The target was a cytochrome c domain-containing protein from a Halothiobacillaceae bacterium. Its site combined exposed loops with the helical surface beside them, and the binder was a 124-residue nanobody.

Target sequence: MIKQIQTVFVMSLIGLFLNGMAYAADPGNGGQVYSRHCTTCHGDGGRGTMPGVPDFTRGQGLFKPNSDLISIIEQGKQIMPAYQGILSRGEMDDVVAYIRSMY

Starting nanobody: QVQLVESGGGLVQAGGSLRLSCAASGRTSGILRMGWFRQAPGKEREFVAAIKWSGGSTYYADSVKGRFTISRDNAKNTVYLQMNSLKPEDTAVYYCAAIGGETSGGVSQFKVYWGQGTQVTVSS

The predicted pose of the binder on its target:
């Protein structure tokens, strides 16, 4: 009974750990999403093309959790339009990973 | 194309008020957001305020929160900036901006349109 409990606990921990790692963002796909949707305002290199747009290569706007960056992409911010209904959640995760790689 | 025309700028004493207007014309059906930027002499153009066309959510730069109010009249395709408690530091050319367009074929074709600017001068 104790050995079976330890085996089930270990298998459950492995399962929980694997489930927590089931999705890894794909910055390669993020780069494609970025080129299709973001470059007009954020620039090909992430430096920004208009006033008030953050320079991602300097980390501007990036010192916050991924959930906050996703919320900005979903809802828009200031002059930035909303992408809810345009990008999937997976695409948003991917583009966030890509943007963070620019810093 | 979208054309933006600002009006309502002028000279005002510190502590005074001004109301700016920006009328949009042309292909306005695709406008998603409108807002205001400003540029003081020798400085970069900076964000002031924006309003979401649908739903009317508003955004403000920290330097103007509590003093400036952005609003819209969708029937007139016009945004307003009510500027209260003006300070000499608010002296700048104020530019209206609009973002609009569409996503087609998996590519966003959003464009940013700018007005000509209207001068606001706040004397001490």
């Amino acid at each position: 009974m104790i050995k079976q409990i330890q085996t089930v606990f270990v298998m459950s921990l492995i399962g929980l750990f694997l489930n927590g790692m089931a999705y890894a963002a794909d910055p390669g796909n993020g780069g494609q999403v970025y080129s299709r949707h973001c470059t007009t305002c954020h620039g090909d290199g992430g430096r920004g093309t208009m006033p008030g747009v953050p320079d991602f290569t300097r980390g501007q706007g990036l010192f916050k959790p991924n959930s906050d960056l996703i919320s900005i992409i979903e809802q828009g911010k200031q002059i930035m339009p909303a992408y809810q209904g345009i990008l999937s959640r997976g695409e948003m995760d991917d583009v966030v990973a890509y943007i963070r790689s620019m810093y | 194309q979208v054309q933006l025309v600002e009006s309502g700028g002028g000279l005002v004493q510190a502590g005074g008020s001004l109301r700016l207007s920006c009328a949009a014309s042309g292909r306005t059906s695709g406008i998603l957001r409108m807002g205001w930027f400003r540029q003081a002499p020798g400085k970069e153009r900076e964000f002031v305020a924006a309003i979401k066309w649908s739903g009317g959510s508003t955004y403000y730069a920290d330097s103007v929160k509590g003093r400036f109010t952005i609003s819209r009249d969708n029937a007139k395709n016009t945004v307003y900036l009510q500027m209260n408690s003006l300070k000499p530091e608010d002296t700048a050319v104020y530019y209206c901006a609009a973002i609009g367009g569409e996503t087609s074929g998996g590519v966003s074709q959003f464009k940013v349109y700018w007005g000509q600017g209207t001068q606001v001068t706040v004397s001490s």

Nothing was measured at the bench; all structures and outcomes here were computed predictions. Numbering is sequential along each chain and follows no antibody scheme.

In the starting model, binder R33 in CDR1 hydrogen-bonded to the backbone of target Q75, Q78 and M80. Along that target loop, binder F47, A50 and Y59 met Q78, while binder I99 covered I79 and P81. Framework residues gathered around target M50 and P51, and CDR3 also reached target H37, Y83 and I86. Each step mutated the template, meaning the best design so far.

## Step 1: G101L/Q109L/F110D

Against the starting template, G101L/Q109L/F110D was predicted to make a better binder. In CDR3, F110 had rested on target P81 and Y83; D110 instead hydrogen-bonded to target H37 and Y83 and formed a backbone-to-backbone bond with target R36. L101 and L109 made new contacts with target I86 and R36, respectively, and binder L32 settled onto target P81 and I86. These gains apparently outweighed the loss of bonds from binder G106 and S108 to target H37. All three mutations entered the template.

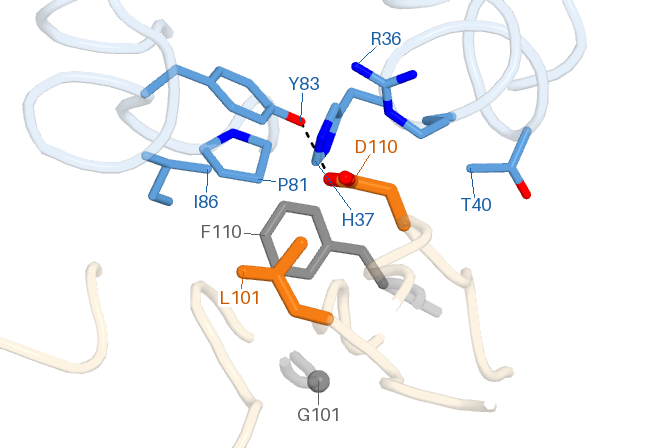
F110D and G101L near target R36, H37, Y83 and I86, with old side chains gray, new ones orange and target residues blue. Dashes in these pictures mark polar contacts in a single prediction; the description keeps to bonds found in a majority of the models.

## Step 2: L101F/V112H

For predicted binding, L101F/V112H was highly detrimental. Binder L101 had lain against target I86, and V112 against target T40 and M50. The rings may have been too bulky for these spots, but the variant had no reliable pose to inspect. The template was kept.

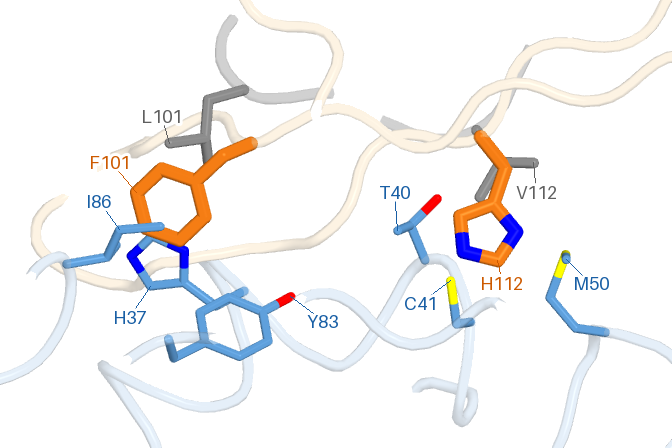
V112H and L101F laid onto the template's pose, near target T40, M50 and I86.

## Step 3: L32N/V107T

Carrying L32N/V107T, the binder was expected to attach far less firmly, and the pair was dropped. Binder L32 had covered target P81 and I86, while V107 had leaned on target R36. Both replacements added polarity at similar size, plausibly spoiling nonpolar packing, although the new contacts could not be established.

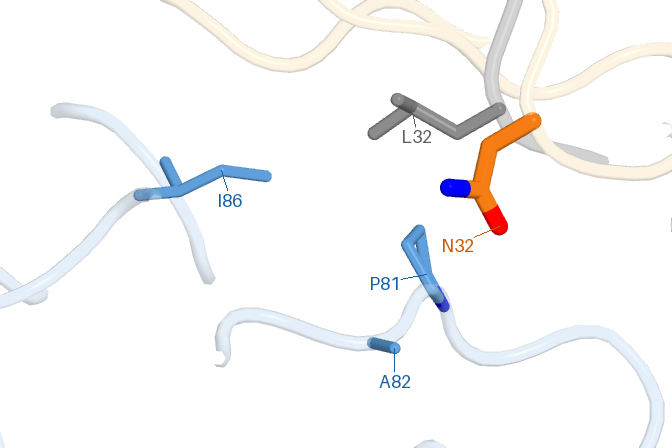
L32N beside target P81, A82 and I86.

## Step 4: A50D/L109R

Relative to the template, modelled binding deteriorated sharply with A50D/L109R. In the template's arrangement, D50 would put a charge against hydrophobic target I79, and R109 would face the like charge of target R36. Either could have hurt, but no dependable complex emerged to show it. Neither was retained.

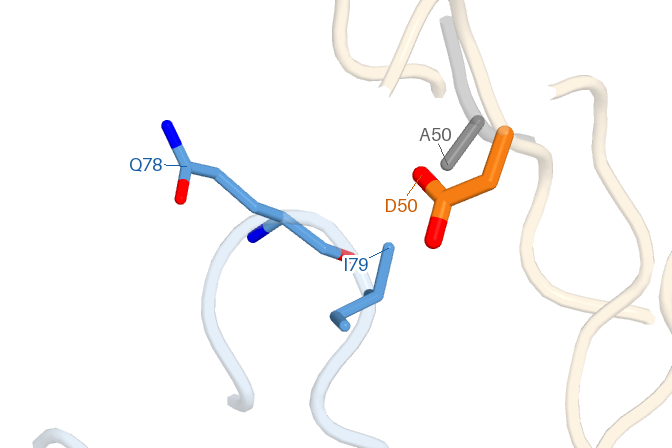
A50D beside target Q78 and I79.

## Step 5: G35D/Y59H

Incorporating G35D/Y59H was predicted to reduce affinity greatly, so the template stood. Binder G35 had only grazed target I79, and Y59 had lain along target Q78. A carboxylate near isoleucine or a smaller ring beside glutamine might explain the loss, though the variant's placement was uncertain.

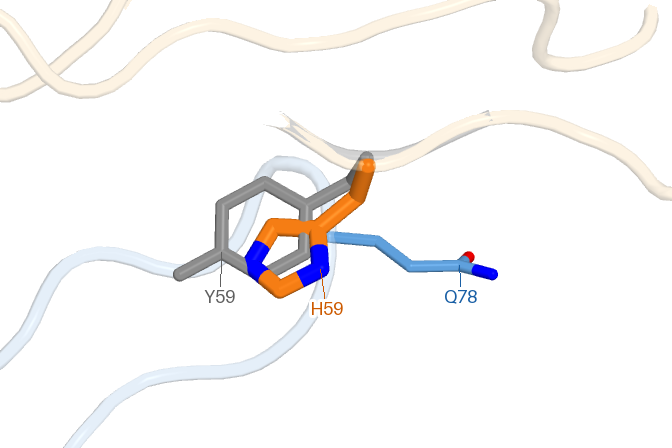
Y59H laid onto the template's pose, beside target Q78.

## Step 6: Y59E/V107W

With Y59E/V107W, computed binding came out much weaker than for the template. The pair removed the aromatic surface next to target Q78 and put a large indole where valine had met target R36. Without a trustworthy pose, lost packing and crowding both remained guesses. The variant was set aside.

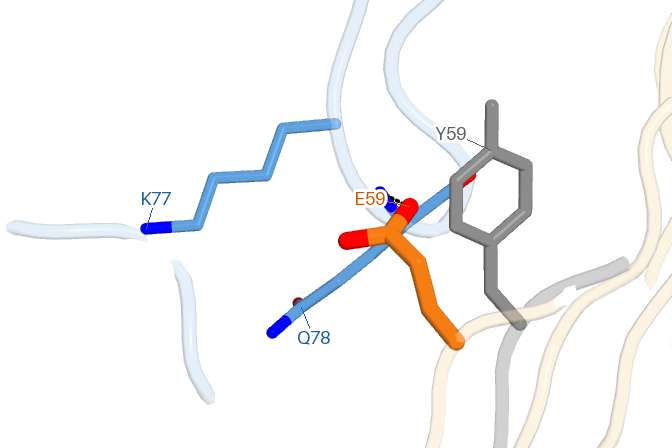
Y59E near target K77 and Q78.

## Step 7: R33W/I99W

Against the template, R33W/I99W was predicted to make a far poorer binder and was discarded. Binder R33 and I99 had both touched target I79 and P81, with the arginine also bonding to the loop's backbone. Two tryptophans probably overfilled this shared space, but their arrangement was unresolved.

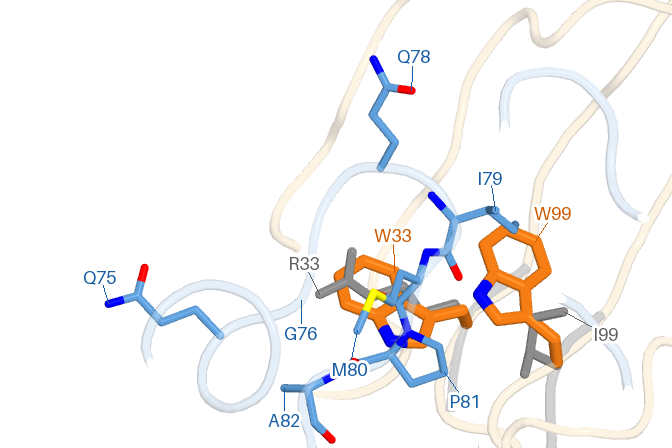
R33W and I99W laid onto the template's pose, near target Q75, Q78, I79, M80 and P81.

## Step 8: Y59H/L109Y/D110N

For modelled binding, Y59H/L109Y/D110N was severely detrimental. The first two mutations changed the partners of target Q78 and R36. The third neutralized the carboxylate that had bonded to target H37 and Y83, perhaps weakening those bonds. No credible pose separated these effects, and the template was unchanged.

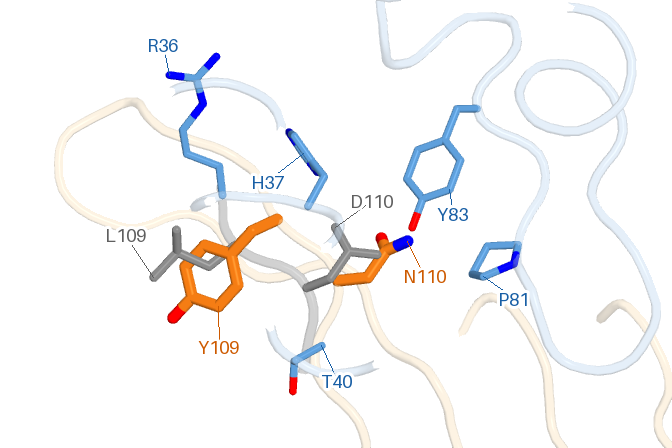
D110N and L109Y laid onto the template's pose, near target R36, H37 and Y83.

## Step 9: L32Y/V112F

Carrying L32Y/V112F, the binder was expected to hold much less firmly, and neither mutation was kept. Aromatics replaced the compact side chains facing target P81 and I86 on one side and target T40 and M50 on the other. As in step 2, excess bulk was plausible, but the geometry was too uncertain to confirm it.

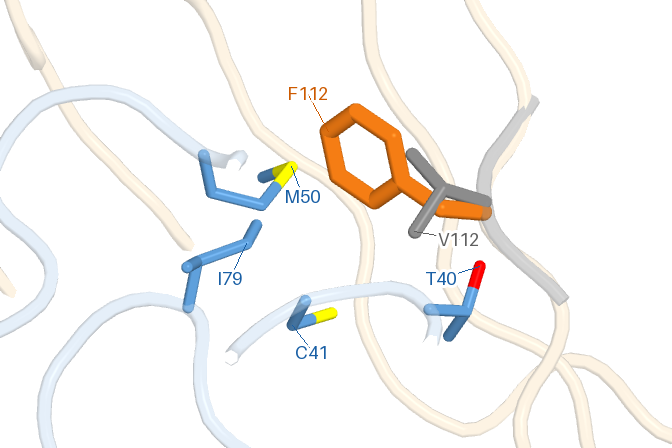
V112F laid onto the template's pose, near target T40, C41, M50 and I79.

## Step 10: Y59T/D110N

Relative to the template, predicted binding deteriorated greatly with Y59T/D110N. Threonine offered target Q78 less surface than tyrosine, and asparagine offered target H37 and Y83 a weaker hydrogen-bond acceptor than aspartate. The variant could not be placed reliably, so blame could not be assigned to either. It was dropped.

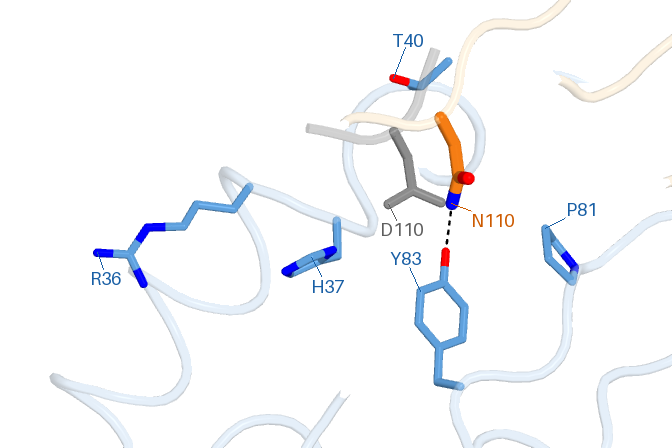
D110N among target R36, H37, T40 and Y83.

## Step 11: L101G/L109T

Incorporating L101G/L109T reduced predicted affinity, and the template stayed. Returning binder position 101 to glycine removed its contact with target I86, whereas T109 still met target R36. This suggested that L101 supplied useful hydrophobic packing, although threonine might also have been a poorer partner for the arginine.

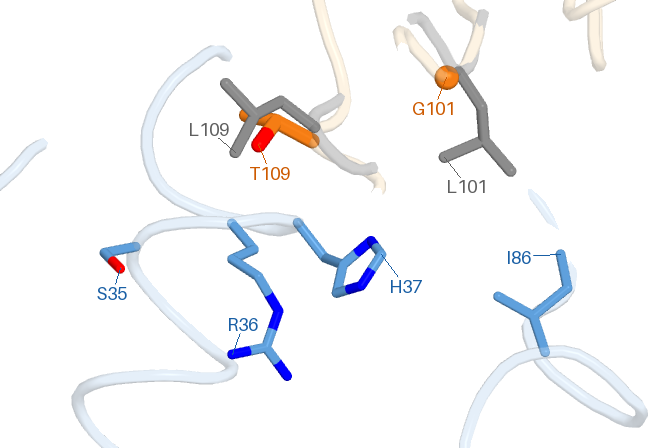
L109T and L101G near target R36, H37 and I86.

## Step 12: S108A/L109M

With S108A/L109M, computed binding came out stronger, and this variant became the template. Binder A108, like the serine, only brushed target R36 and H37, while M109 kept leucine's contact with target R36. Flexible methionine may have fitted the arginine's aliphatic stem better, but the unchanged contacts did not explain the gain.

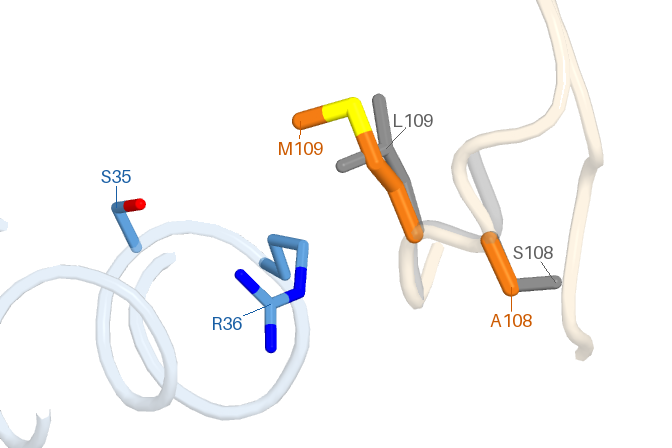
L109M and S108A beside target S35 and R36.

## Step 13: Y59V/D110W

Against the new template, Y59V/D110W was predicted to give a much poorer binder and was rejected. V59 still touched target Q78. W110 kept a bond to target H37, added a backbone bond to target T40 and spread over target P81 and I86, but lost the bonds to target R36 and Y83. Binder L32 came away from target P81 and I86, and binder F37 from target M50. The indole seemed to gain its contacts by displacing better ones.

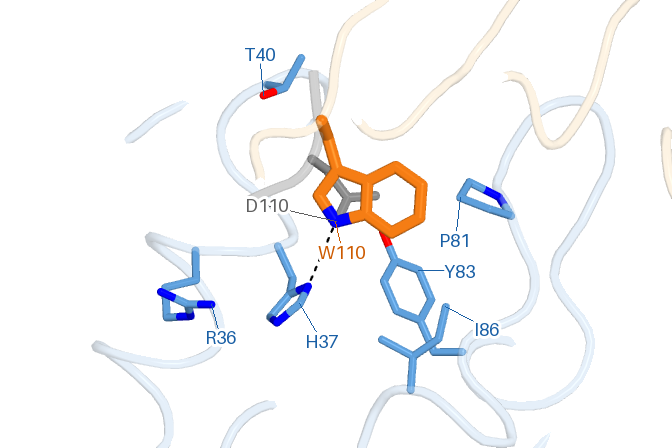
D110W among target R36, H37, T40, P81, Y83 and I86.

## Step 14: G35I/V107R

For predicted binding, G35I/V107R was strongly detrimental, leaving the template in place. R107 brought a positive charge close to target R36. I35 pressed against target I79, while binder F47 shifted from target Q78 to I79 and binder R33 lost its bond to target Q75 and its packing against target M80. Repulsion and a disturbed grip on the loop were both possible causes.

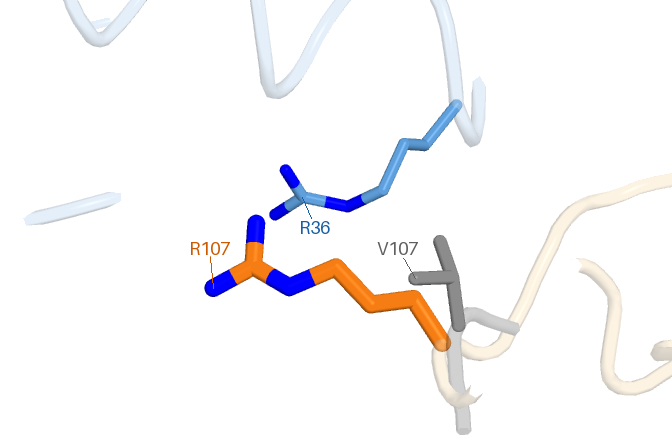
V107R beside target R36.

## Step 15: L32G/V112I

Carrying L32G/V112I, the binder was expected to attach far less firmly. I112 added a backbone bond to target T40 and a contact with target C41, but G32 gave up target P81 and I86, and binder F37 and W114 lost target P51. A new contact between binder E44 and that proline apparently did not compensate. The pair was not kept.

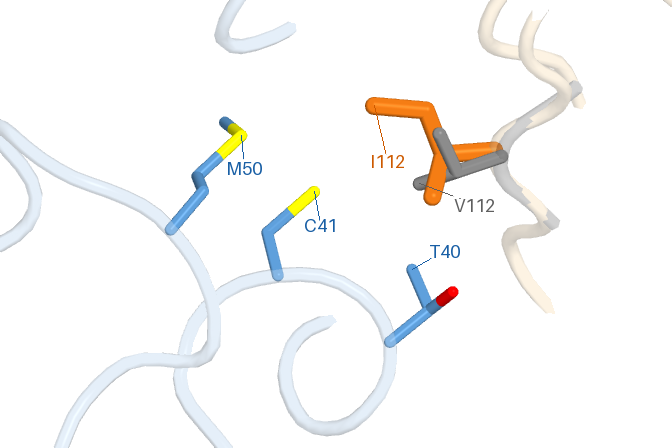
V112I near target T40, C41 and M50.

## Step 16: R33Y/V112N

Relative to the template, modelled binding fell steeply with R33Y/V112N, which was discarded. Tyrosine probably fitted poorly where arginine had reached the target loop's backbone, and asparagine would place a polar amide by target M50. No convincing pose was available to test either idea.

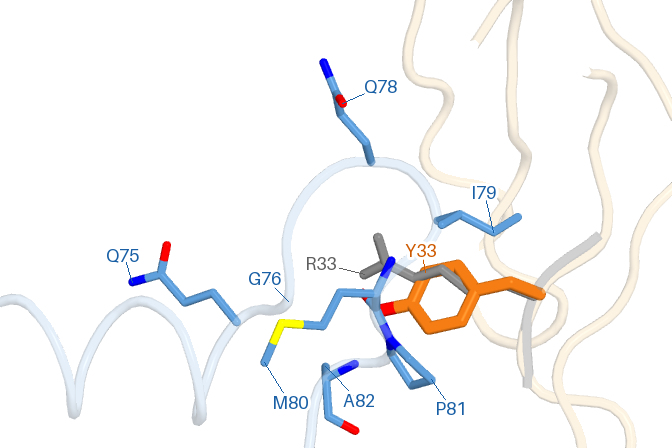
R33Y laid onto the template's pose, near target Q75, Q78, M80 and P81.

## Step 17: R33Q/G100Y

Incorporating R33Q/G100Y boosted predicted affinity, and both mutations joined the template. Q33 kept the backbone bond to target Q78 and the packing against target I79 and P81, while giving up the bonds to target Q75 and M80. Y100, like the glycine, made no lasting target contact, so the contacts did not explain the improvement. A neutral amide may have been cheaper to bury, or replacing glycine may have steadied CDR3.

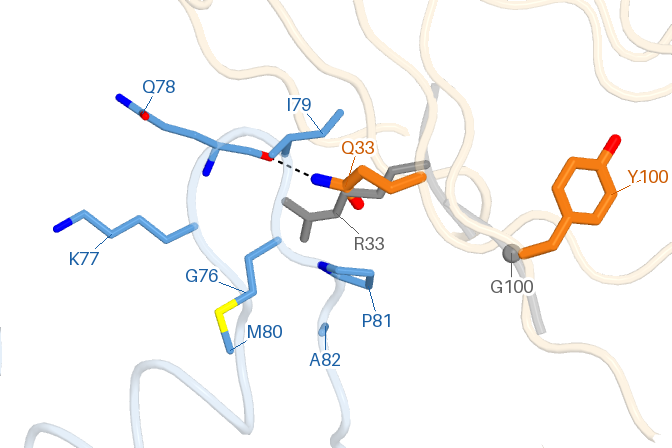
R33Q and G100Y with target Q78, I79, M80 and P81.

## Step 18: M34R/V112P

With M34R/V112P, computed binding came out far weaker than for the template, which was retained. R34, like methionine, hardly reached target I79, but this position usually points into the nanobody core, where charge is costly. P112 kept target T40 and lost target M50. Binder I99 picked up that methionine and D110 gained a backbone bond to target T40, yet binder L32 and L101 left target I86 and A50 left target I79, suggesting a wider loss of fit.

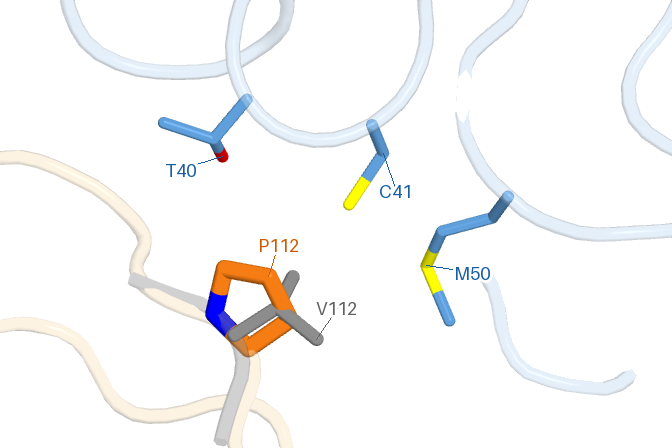
V112P near target T40, C41 and M50.

## Step 19: Q33E/Y59F

Against the template, Q33E/Y59F was predicted to make a far poorer binder and was not adopted. E33 still lay on target I79 and P81 but lost the backbone bond to target Q78, probably because a carboxylate cannot donate a hydrogen bond. Binder L32 also lost target I86. F59 touched target K77 as well as Q78, and binder K52 gained bonds to the backbone of target Q78 and M80, without rescuing the variant.

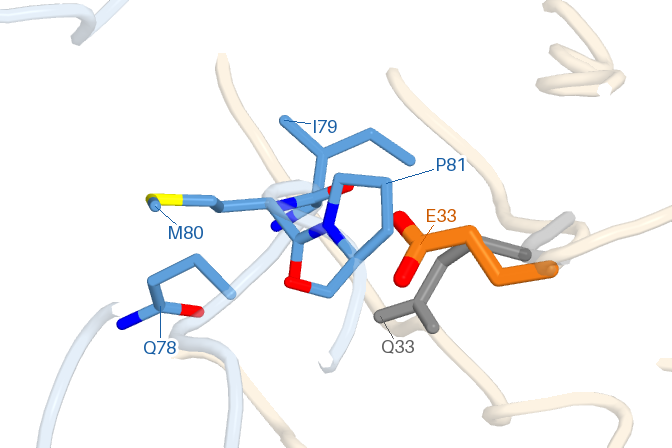
Q33E beside target Q78, I79, M80 and P81.

## The final design

The best design came from step 17 and carried R33Q/G100Y/G101L/S108A/Q109M/F110D. It was predicted to bind far better than the start, with a confidently modelled interface.

Final nanobody: QVQLVESGGGLVQAGGSLRLSCAASGRTSGILQMGWFRQAPGKEREFVAAIKWSGGSTYYADSVKGRFTISRDNAKNTVYLQMNSLKPEDTAVYYCAAIYLETSGGVAMDKVYWGQGTQVTVSS

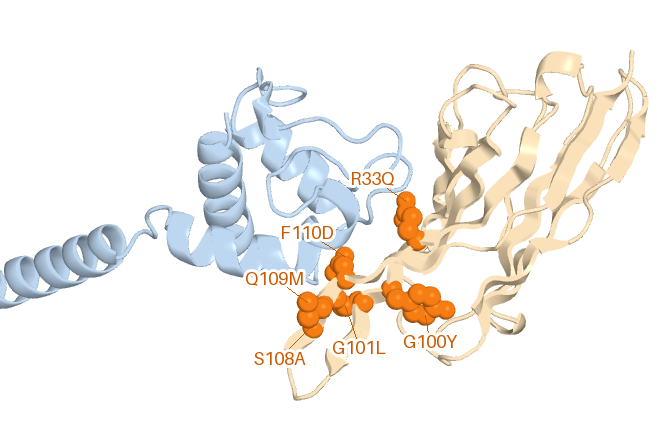
The final complex, with the target pale blue, the binder pale orange and side chains that differ from the start as orange spheres.

Along the target loop from Q78 to P81, the predictions favored a flexible hydrogen-bond donor such as glutamine at binder position 33, supported by I99, small residues at 35 and 50, and aromatic F47 and Y59. Target H37 and Y83 were best served by a compact acceptor, binder D110. Aliphatic side chains carried much of the rest: binder L32 and L101 on target I86, V112 on target T40 and M50, and uncharged V107 and M109 along target R36. Framework F37, R45 and W114 covered the patch at target M50 and P51 and were never varied.

The predictions disfavored variants with aromatics at binder positions 32, 33 or 112, acids at 33, 35 or 50, arginine facing target R36, or any tested replacement of L32, Y59 or D110. Because mutations always came in groups, these preferences were inferred from combinations rather than shown for single residues.